Biochemist: The target is a c-type cytochrome from Erythrobacteraceae, possibly just one domain of it, and the binder is a nanobody.

Target sequence: MKGLIAFAGLASLAAGTAYAVTPDDRVAAGQKVFEAKCALCHAKVGTGTMMLARRLGEADAMLANRKDLDPSYVEAVVRHGIGSMPAITRVEVSDEQLGQIAAYLTRNNPEEK

Starting nanobody: QVQLQESGGGLVQAGGSLRLSCTVSGRSFRFGTIGWFRQAAGKGREFVAAMEPAFGITYHTDSVKGRFTISKDSAKNTMYLQMNSLKPEDTAVYYCAHQPPLSNPRPPENYDNWGQGTQVTVSS

The two are predicted to dock like this:
Amino acid sequence: MKGLIAFAGLASLAAGTAYAVTPDDRVAAGQKVFEAKCALCHAKVGTGTMMLARRLGEADAMLANRKDLDPSYVEAVVRHGIGSMPAITRVEVSDEQLGQIAAYLTRNNPEEK
Amino acid sequence: QVQLQESGGGLVQAGGSLRLSCTVSGRSFRFGTIGWFRQAAGKGREFVAAMEPAFGITYHTDSVKGRFTISKDSAKNTMYLQMNSLKPEDTAVYYCAHQPPLSNPRPPENYDNWGQGTQVTVSS
Repeated sequence: MKGLIAFAGLASLAAGTAYAVTPDDRVAAGQKVFEAKCALCHAKVGTGTMMLARRLGEADAMLANRKDLDPSYVEAVVRHGIGSMPAITRVEVSDEQLGQIAAYLTRNNPEEK
Repeated sequence: QVQLQESGGGLVQAGGSLRLSCTVSGRSFRFGTIGWFRQAAGKGREFVAAMEPAFGITYHTDSVKGRFTISKDSAKNTMYLQMNSLKPEDTAVYYCAHQPPLSNPRPPENYDNWGQGTQVTVSS
């Protein structure tokens, strides 16, 4: 008399789907972070926009409309500050969020080879 | 490799005006800061003025404040130094130079690319 109780456990492999972040997704995320963290000073009626308009003229005052910013320079300026714009810490804006802001602010740049 | 070329130097009487131009190679114009320095005979290079062109932030040494104005034409990758009310002590070779972003724009040591210079002579 042999009683063998074999319980075959079904191992379910759940295949996780990897969600790829597209450039448009980064730009959209960057716009939201810019609006939340930057727009008090850099929206249409902010102090930052007013100071840029005095130095550069109205056409170049809205950062969100620029076509001539470099993404790594945007990141460096945000971290370091420039002129009367203070440095912004990683507690306030993470490195990922800063990359998203830079993607947003440079979205209108012409392509270069 | 950043390339810079000055023009507009010359001889002018005291009280007169000159405009210097500095043309900068491509992408370097929108990165960092472009500065003007001057070197009188037998002296070191002295900071005169600078601009960070992306955001229009300007710097001047005290002795030229109110007399010299720095401006840009981004379409031509060109920085200008308008020099008014010129004095004999403004006589020097004027250099434009480029530094990478976020350094102090006043020490000449912080600039890694230099133009050839243009002579400004102010007679009394």

Where is the site?

Structural biologist: It spans the target's helical residues L52, R55, L56, L63, Y73, A76, V77 and H80, plus loop residues R66, D68, L69, D70, I82, G83 and E112. Numbering runs sequentially along each chain, with no antibody scheme. Every structure and effect on binding here is a computational prediction, not a measurement. Each design is compared with the template, the best one so far.

Biochemist: What does G56Q do in the nanobody's CDR2?

Structural biologist: The modelled interaction gets weaker. Glycine only grazes the target's R55 and L56. Glutamine rests against L56, but the neighbouring binder residue F55 loses the target's L63 and V77, so the added contact may come at that ring's expense.

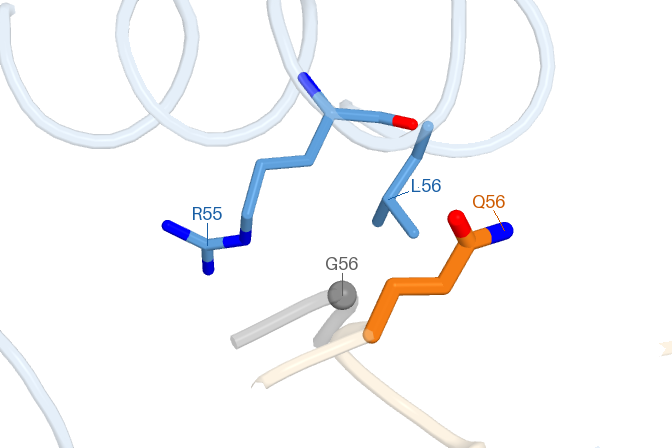
G56Q beside target R55 and L56, with the old side chain gray, the new one orange and target residues blue. In every panel, a dashed line is a polar contact in that particular model; a bond that most other predictions lack is treated as absent in the text.

Biochemist: And I57L, next door?

Structural biologist: The modelled interface improves, and this becomes the template. Isoleucine meets only the target's I82, whereas leucine also reaches R55 and G83. Branching farther from the backbone probably spreads the same hydrophobic bulk better over this patch.

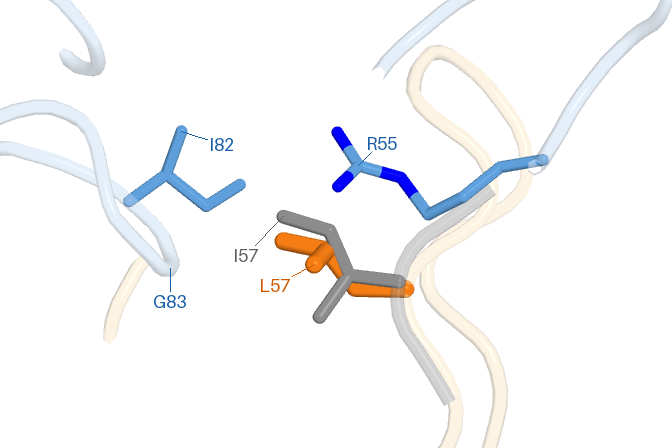
I57L with target R55, I82 and G83.

Biochemist: What about G56W?

Structural biologist: It is predicted to be severely damaging. Tryptophan lies against the target's R55 and L56, which glycine merely brushes, and adds a backbone hydrogen bond to R55. Yet binder F55 loses target L63, suggesting that the bulk unsettles the loop.

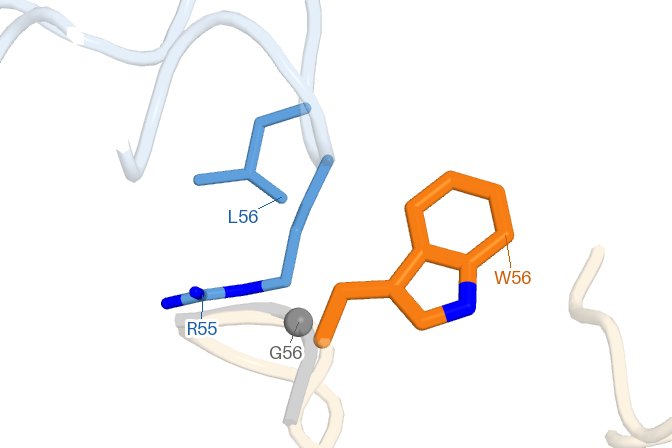
G56W with target R55 and L56.

Biochemist: How does E52V fare, also in CDR2?

Structural biologist: The modelled interaction gets much weaker. Glutamate hydrogen-bonds to the target's Y73 and touches both Y73 and I82. Short, nonpolar valine keeps only the contact with Y73, and binder F55 loses target L63. Glutamate's reach and its ability to accept a hydrogen bond probably both matter.

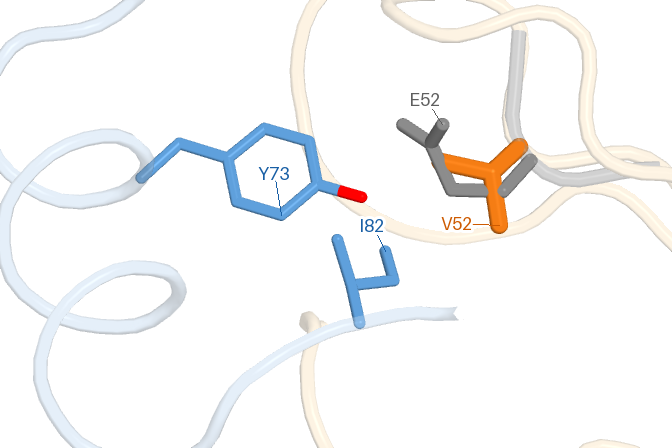
E52V with target Y73 and I82.

Biochemist: Over in CDR1, what comes of F31T?

Structural biologist: That swap is predicted to be advantageous, so it joins the template. Phenylalanine sits against the target's S72 and Y73, and threonine against D70 and Y73. A small polar group may suit the surface near that aspartate better than a ring does.

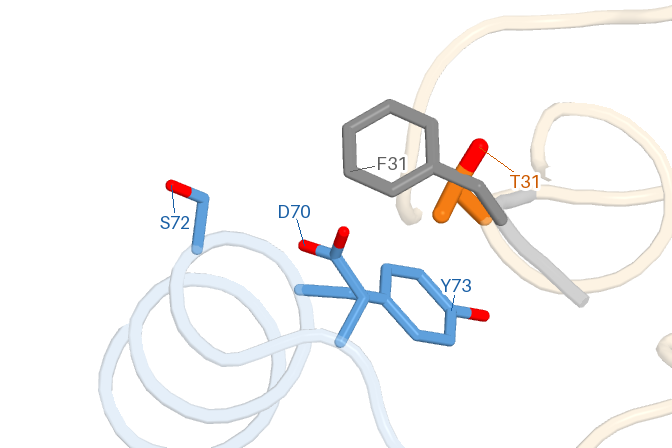
F31T with target D70, S72 and Y73.

Biochemist: And G32E beside it?

Structural biologist: The modelled interface deteriorates. Glycine skims the target's Y73, while glutamate finds no stable partner. Binder L102 gains Y73, but binder T31 loses target D70. The added charge may be unwelcome near that aspartate, or the loop may need glycine's flexibility.

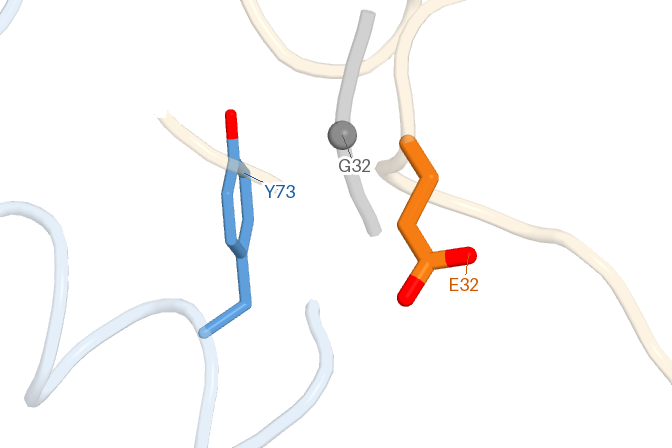
G32E with target Y73.

Biochemist: What happens with F55Y in CDR2?

Structural biologist: The modelled interaction gets far weaker. Phenylalanine nestles among the target's L52, L63, L69, Y73 and V77, with a backbone hydrogen bond to R55. Tyrosine keeps that bond and L52 but leaves the rest, lying instead against R55, I82 and G83 and hydrogen-bonding again to R55. The hydrophobic pocket seems unable to accommodate the hydroxyl.

Contacts shift elsewhere too. Binder T31, E52 and L57 lose target Y73, I82 and R55, respectively. The gains, including a salt bridge from binder K72 to target D60, evidently don't compensate.

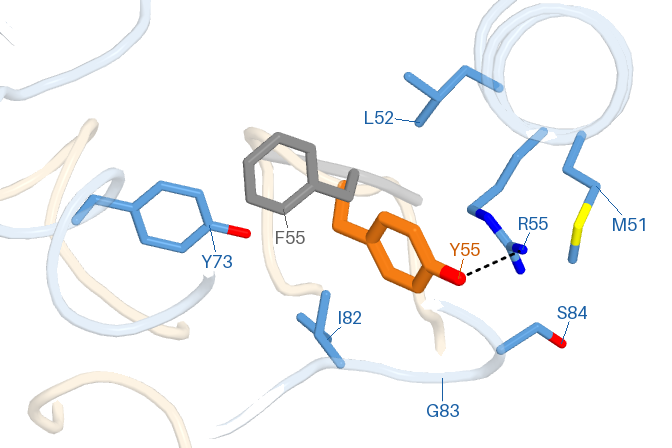
F55Y with target residues including L52, R55, Y73, I82 and G83.

Biochemist: In CDR3, what does L102P do?

Structural biologist: The modelled interaction gets stronger, and the template takes on the proline. Leucine touches the target's A76, V77, H80 and I82, with a backbone hydrogen bond to H80. Proline only rests against H80, so the contacts don't explain the gain. It may stiffen the loop in a useful shape.

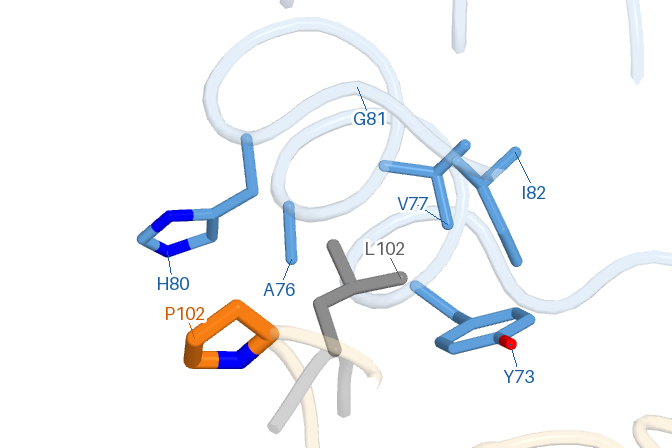
L102P with target residues including A76, V77, H80 and I82.

Biochemist: What about T31Y in CDR1?

Structural biologist: It is predicted to be damaging. Tyrosine keeps the target's Y73 but trades threonine's D70 contact for S72, and binder R27 loses its salt bridge to target E112. Both aromatic residues trail threonine here, which points to size as the issue.

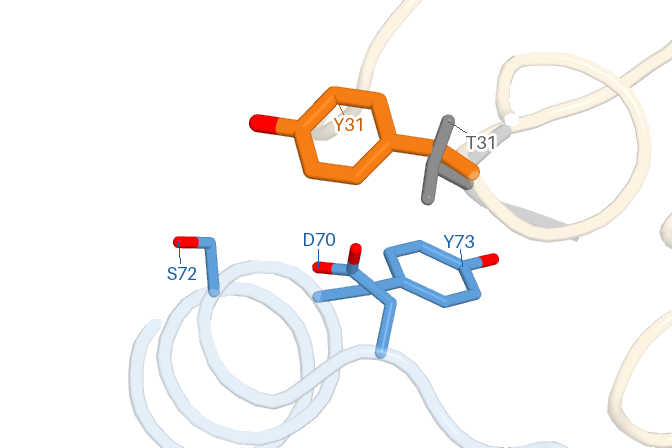
T31Y with target D70, S72 and Y73.

Biochemist: How does G56D turn out in CDR2?

Structural biologist: The modelled interface deteriorates sharply. Glycine lightly touches the target's R55 and L56, but with aspartate the complex can't be placed reliably. There are no trustworthy contacts to interpret, and a nearby arginine is evidently not enough to make an acid useful.

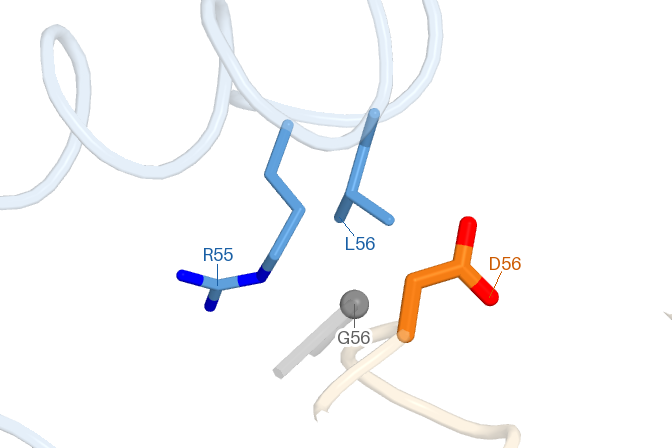
G56D with target R55 and L56.

Biochemist: And F55I?

Structural biologist: This is predicted to be highly damaging. Isoleucine keeps the target's L52 and the backbone bond to R55, and picks up I82, but misses L63, L69, Y73 and V77. Binder T31 and E52 also lose contacts with target Y73, and binder L57 with G83. Hydrophobicity alone seems insufficient without the ring's reach and shape.

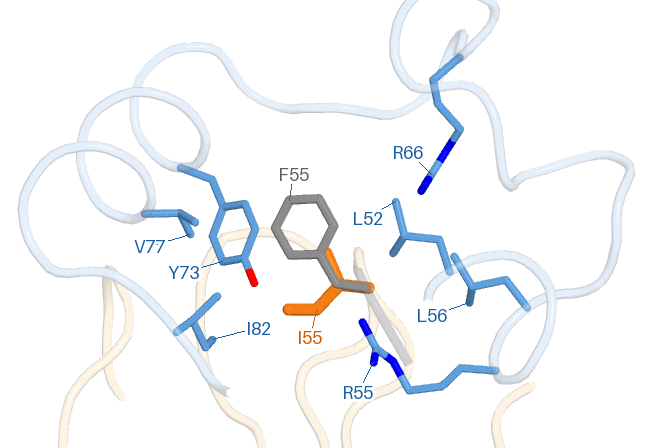
F55I with target residues including L52, R55, Y73, V77 and I82.

Biochemist: What does G56S give?

Structural biologist: A weaker modelled interaction. Like glycine, serine hardly meets the target's R55 and L56, yet binder F55 loses target L63 and Y73. Since even this small side chain costs something, the loop may depend on a backbone shape that glycine adopts most easily.

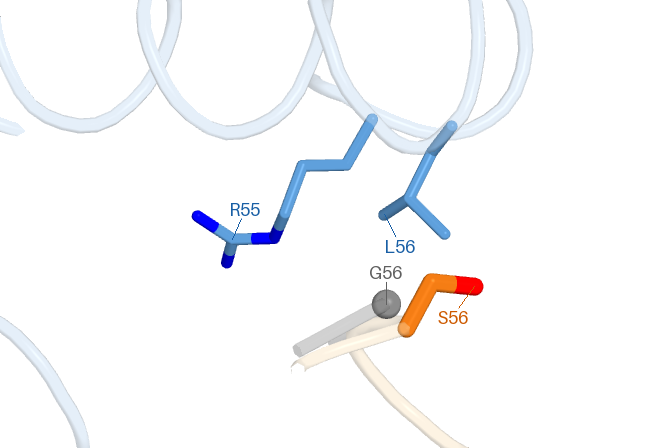
G56S with target R55 and L56.

Biochemist: What about L57I?

Structural biologist: The modelled interface deteriorates on returning to isoleucine. It touches the target's R55 and I82 here, but lacks leucine's contact with G83. That agrees with the earlier comparison of these isomers.

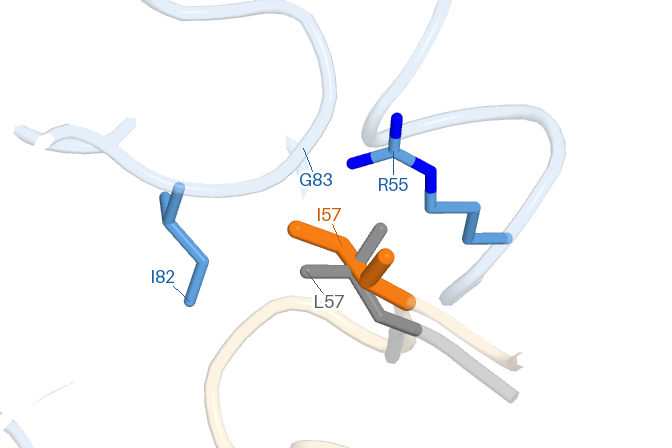
L57I with target R55, I82 and G83.

Biochemist: And L57P?

Structural biologist: Proline is predicted to be damaging here. It too holds the target's R55 and I82 while giving up G83. Its compact ring probably lacks leucine's reach, and it also constrains the backbone.

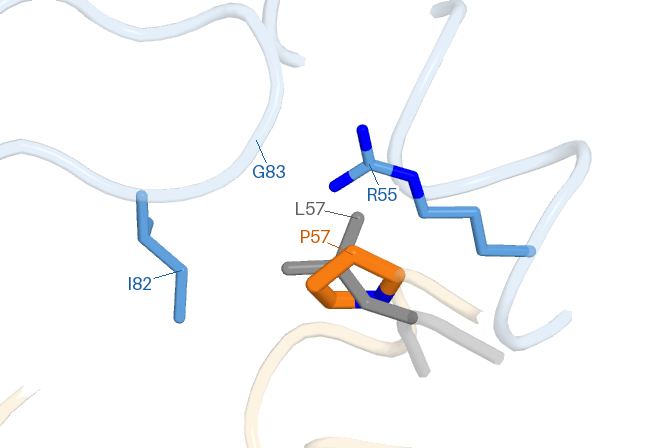
L57P with target R55, I82 and G83.

Biochemist: How does F55H do?

Structural biologist: The modelled interaction gets much weaker. Phenylalanine's fit among the target's L52, L63, L69, Y73 and V77 gives way to a complex too uncertain to read. Histidine is aromatic but smaller and more polar, plausibly a poor match for that greasy pocket.

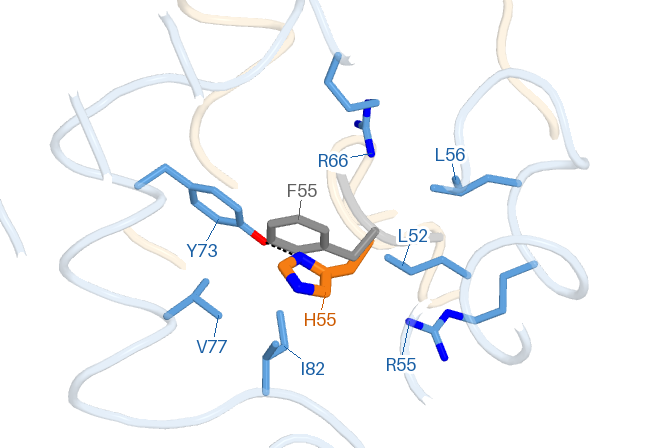
F55H with target residues including L52, R55, Y73 and V77.

Biochemist: What follows from L57S?

Structural biologist: The modelled interface deteriorates. Serine only brushes the target's R55, I82 and G83, where leucine makes firm contact, and binder F55 loses its backbone hydrogen bond to target R55. Leucine may therefore help hold the loop in place as well as cover the patch.

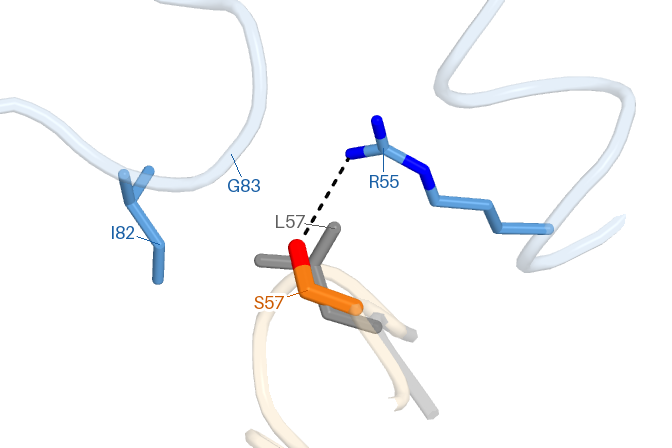
L57S with target R55, I82 and G83.

Biochemist: And G56P?

Structural biologist: It is predicted to be very damaging. In place of glycine's faint contact with the target's R55 and L56, no dependable arrangement emerges. Proline's restricted backbone would be a poor substitute if this turn needs glycine's freedom.

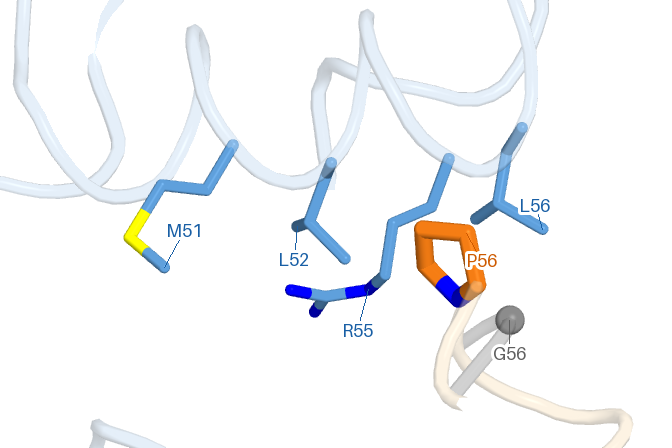
G56P laid onto the earlier design's pose, with target M51, L52, R55 and L56.

Biochemist: Which design is best overall?

Structural biologist: The one carrying I57L, F31T and L102P. Its modelled interaction is far stronger than the starting design's, and the interface is predicted with confidence.

Final nanobody: QVQLQESGGGLVQAGGSLRLSCTVSGRSFRTGTIGWFRQAAGKGREFVAAMEPAFGLTYHTDSVKGRFTISKDSAKNTMYLQMNSLKPEDTAVYYCAHQPPPSNPRPPENYDNWGQGTQVTVSS

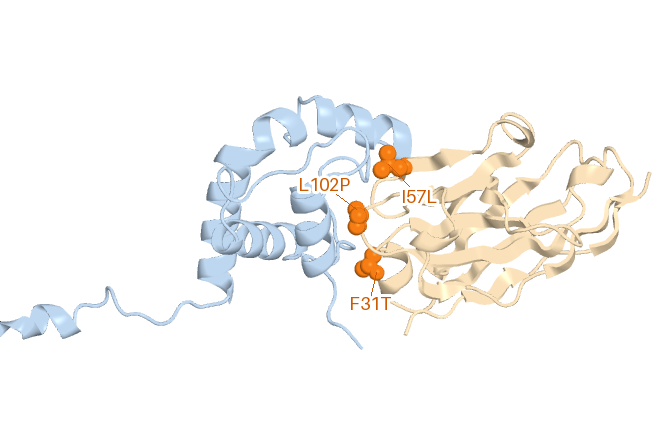
The whole final complex, with the target pale blue, the binder pale orange and side chains that differ from the start as orange spheres.

Biochemist: So what does this target want from a binder?

Structural biologist: The predictions favor a CDR2 built around binder F55, filling the pocket of target L52, L63, L69, Y73 and V77. Around it they favor binder E52 to hydrogen-bond with target Y73, glycine at binder position 56, and binder L57 to cover target R55, I82 and G83. In the other loops they favor small T31 against target D70 and Y73, and P102 against target H80.

Binder R27 also forms salt bridges with target D70 and E112, binder A54 makes a backbone hydrogen bond to target R66, and binder P101 meets target Y73 and A76, though no swap tests these positions.

On the binder, the predictions argue against polar rings or isoleucine at 55, valine at 52, aromatics at 31, glutamate at 32, shorter or differently branched residues at 57, and every replacement tried for G56. Extra contacts are a poor bargain when they come with a displaced F55.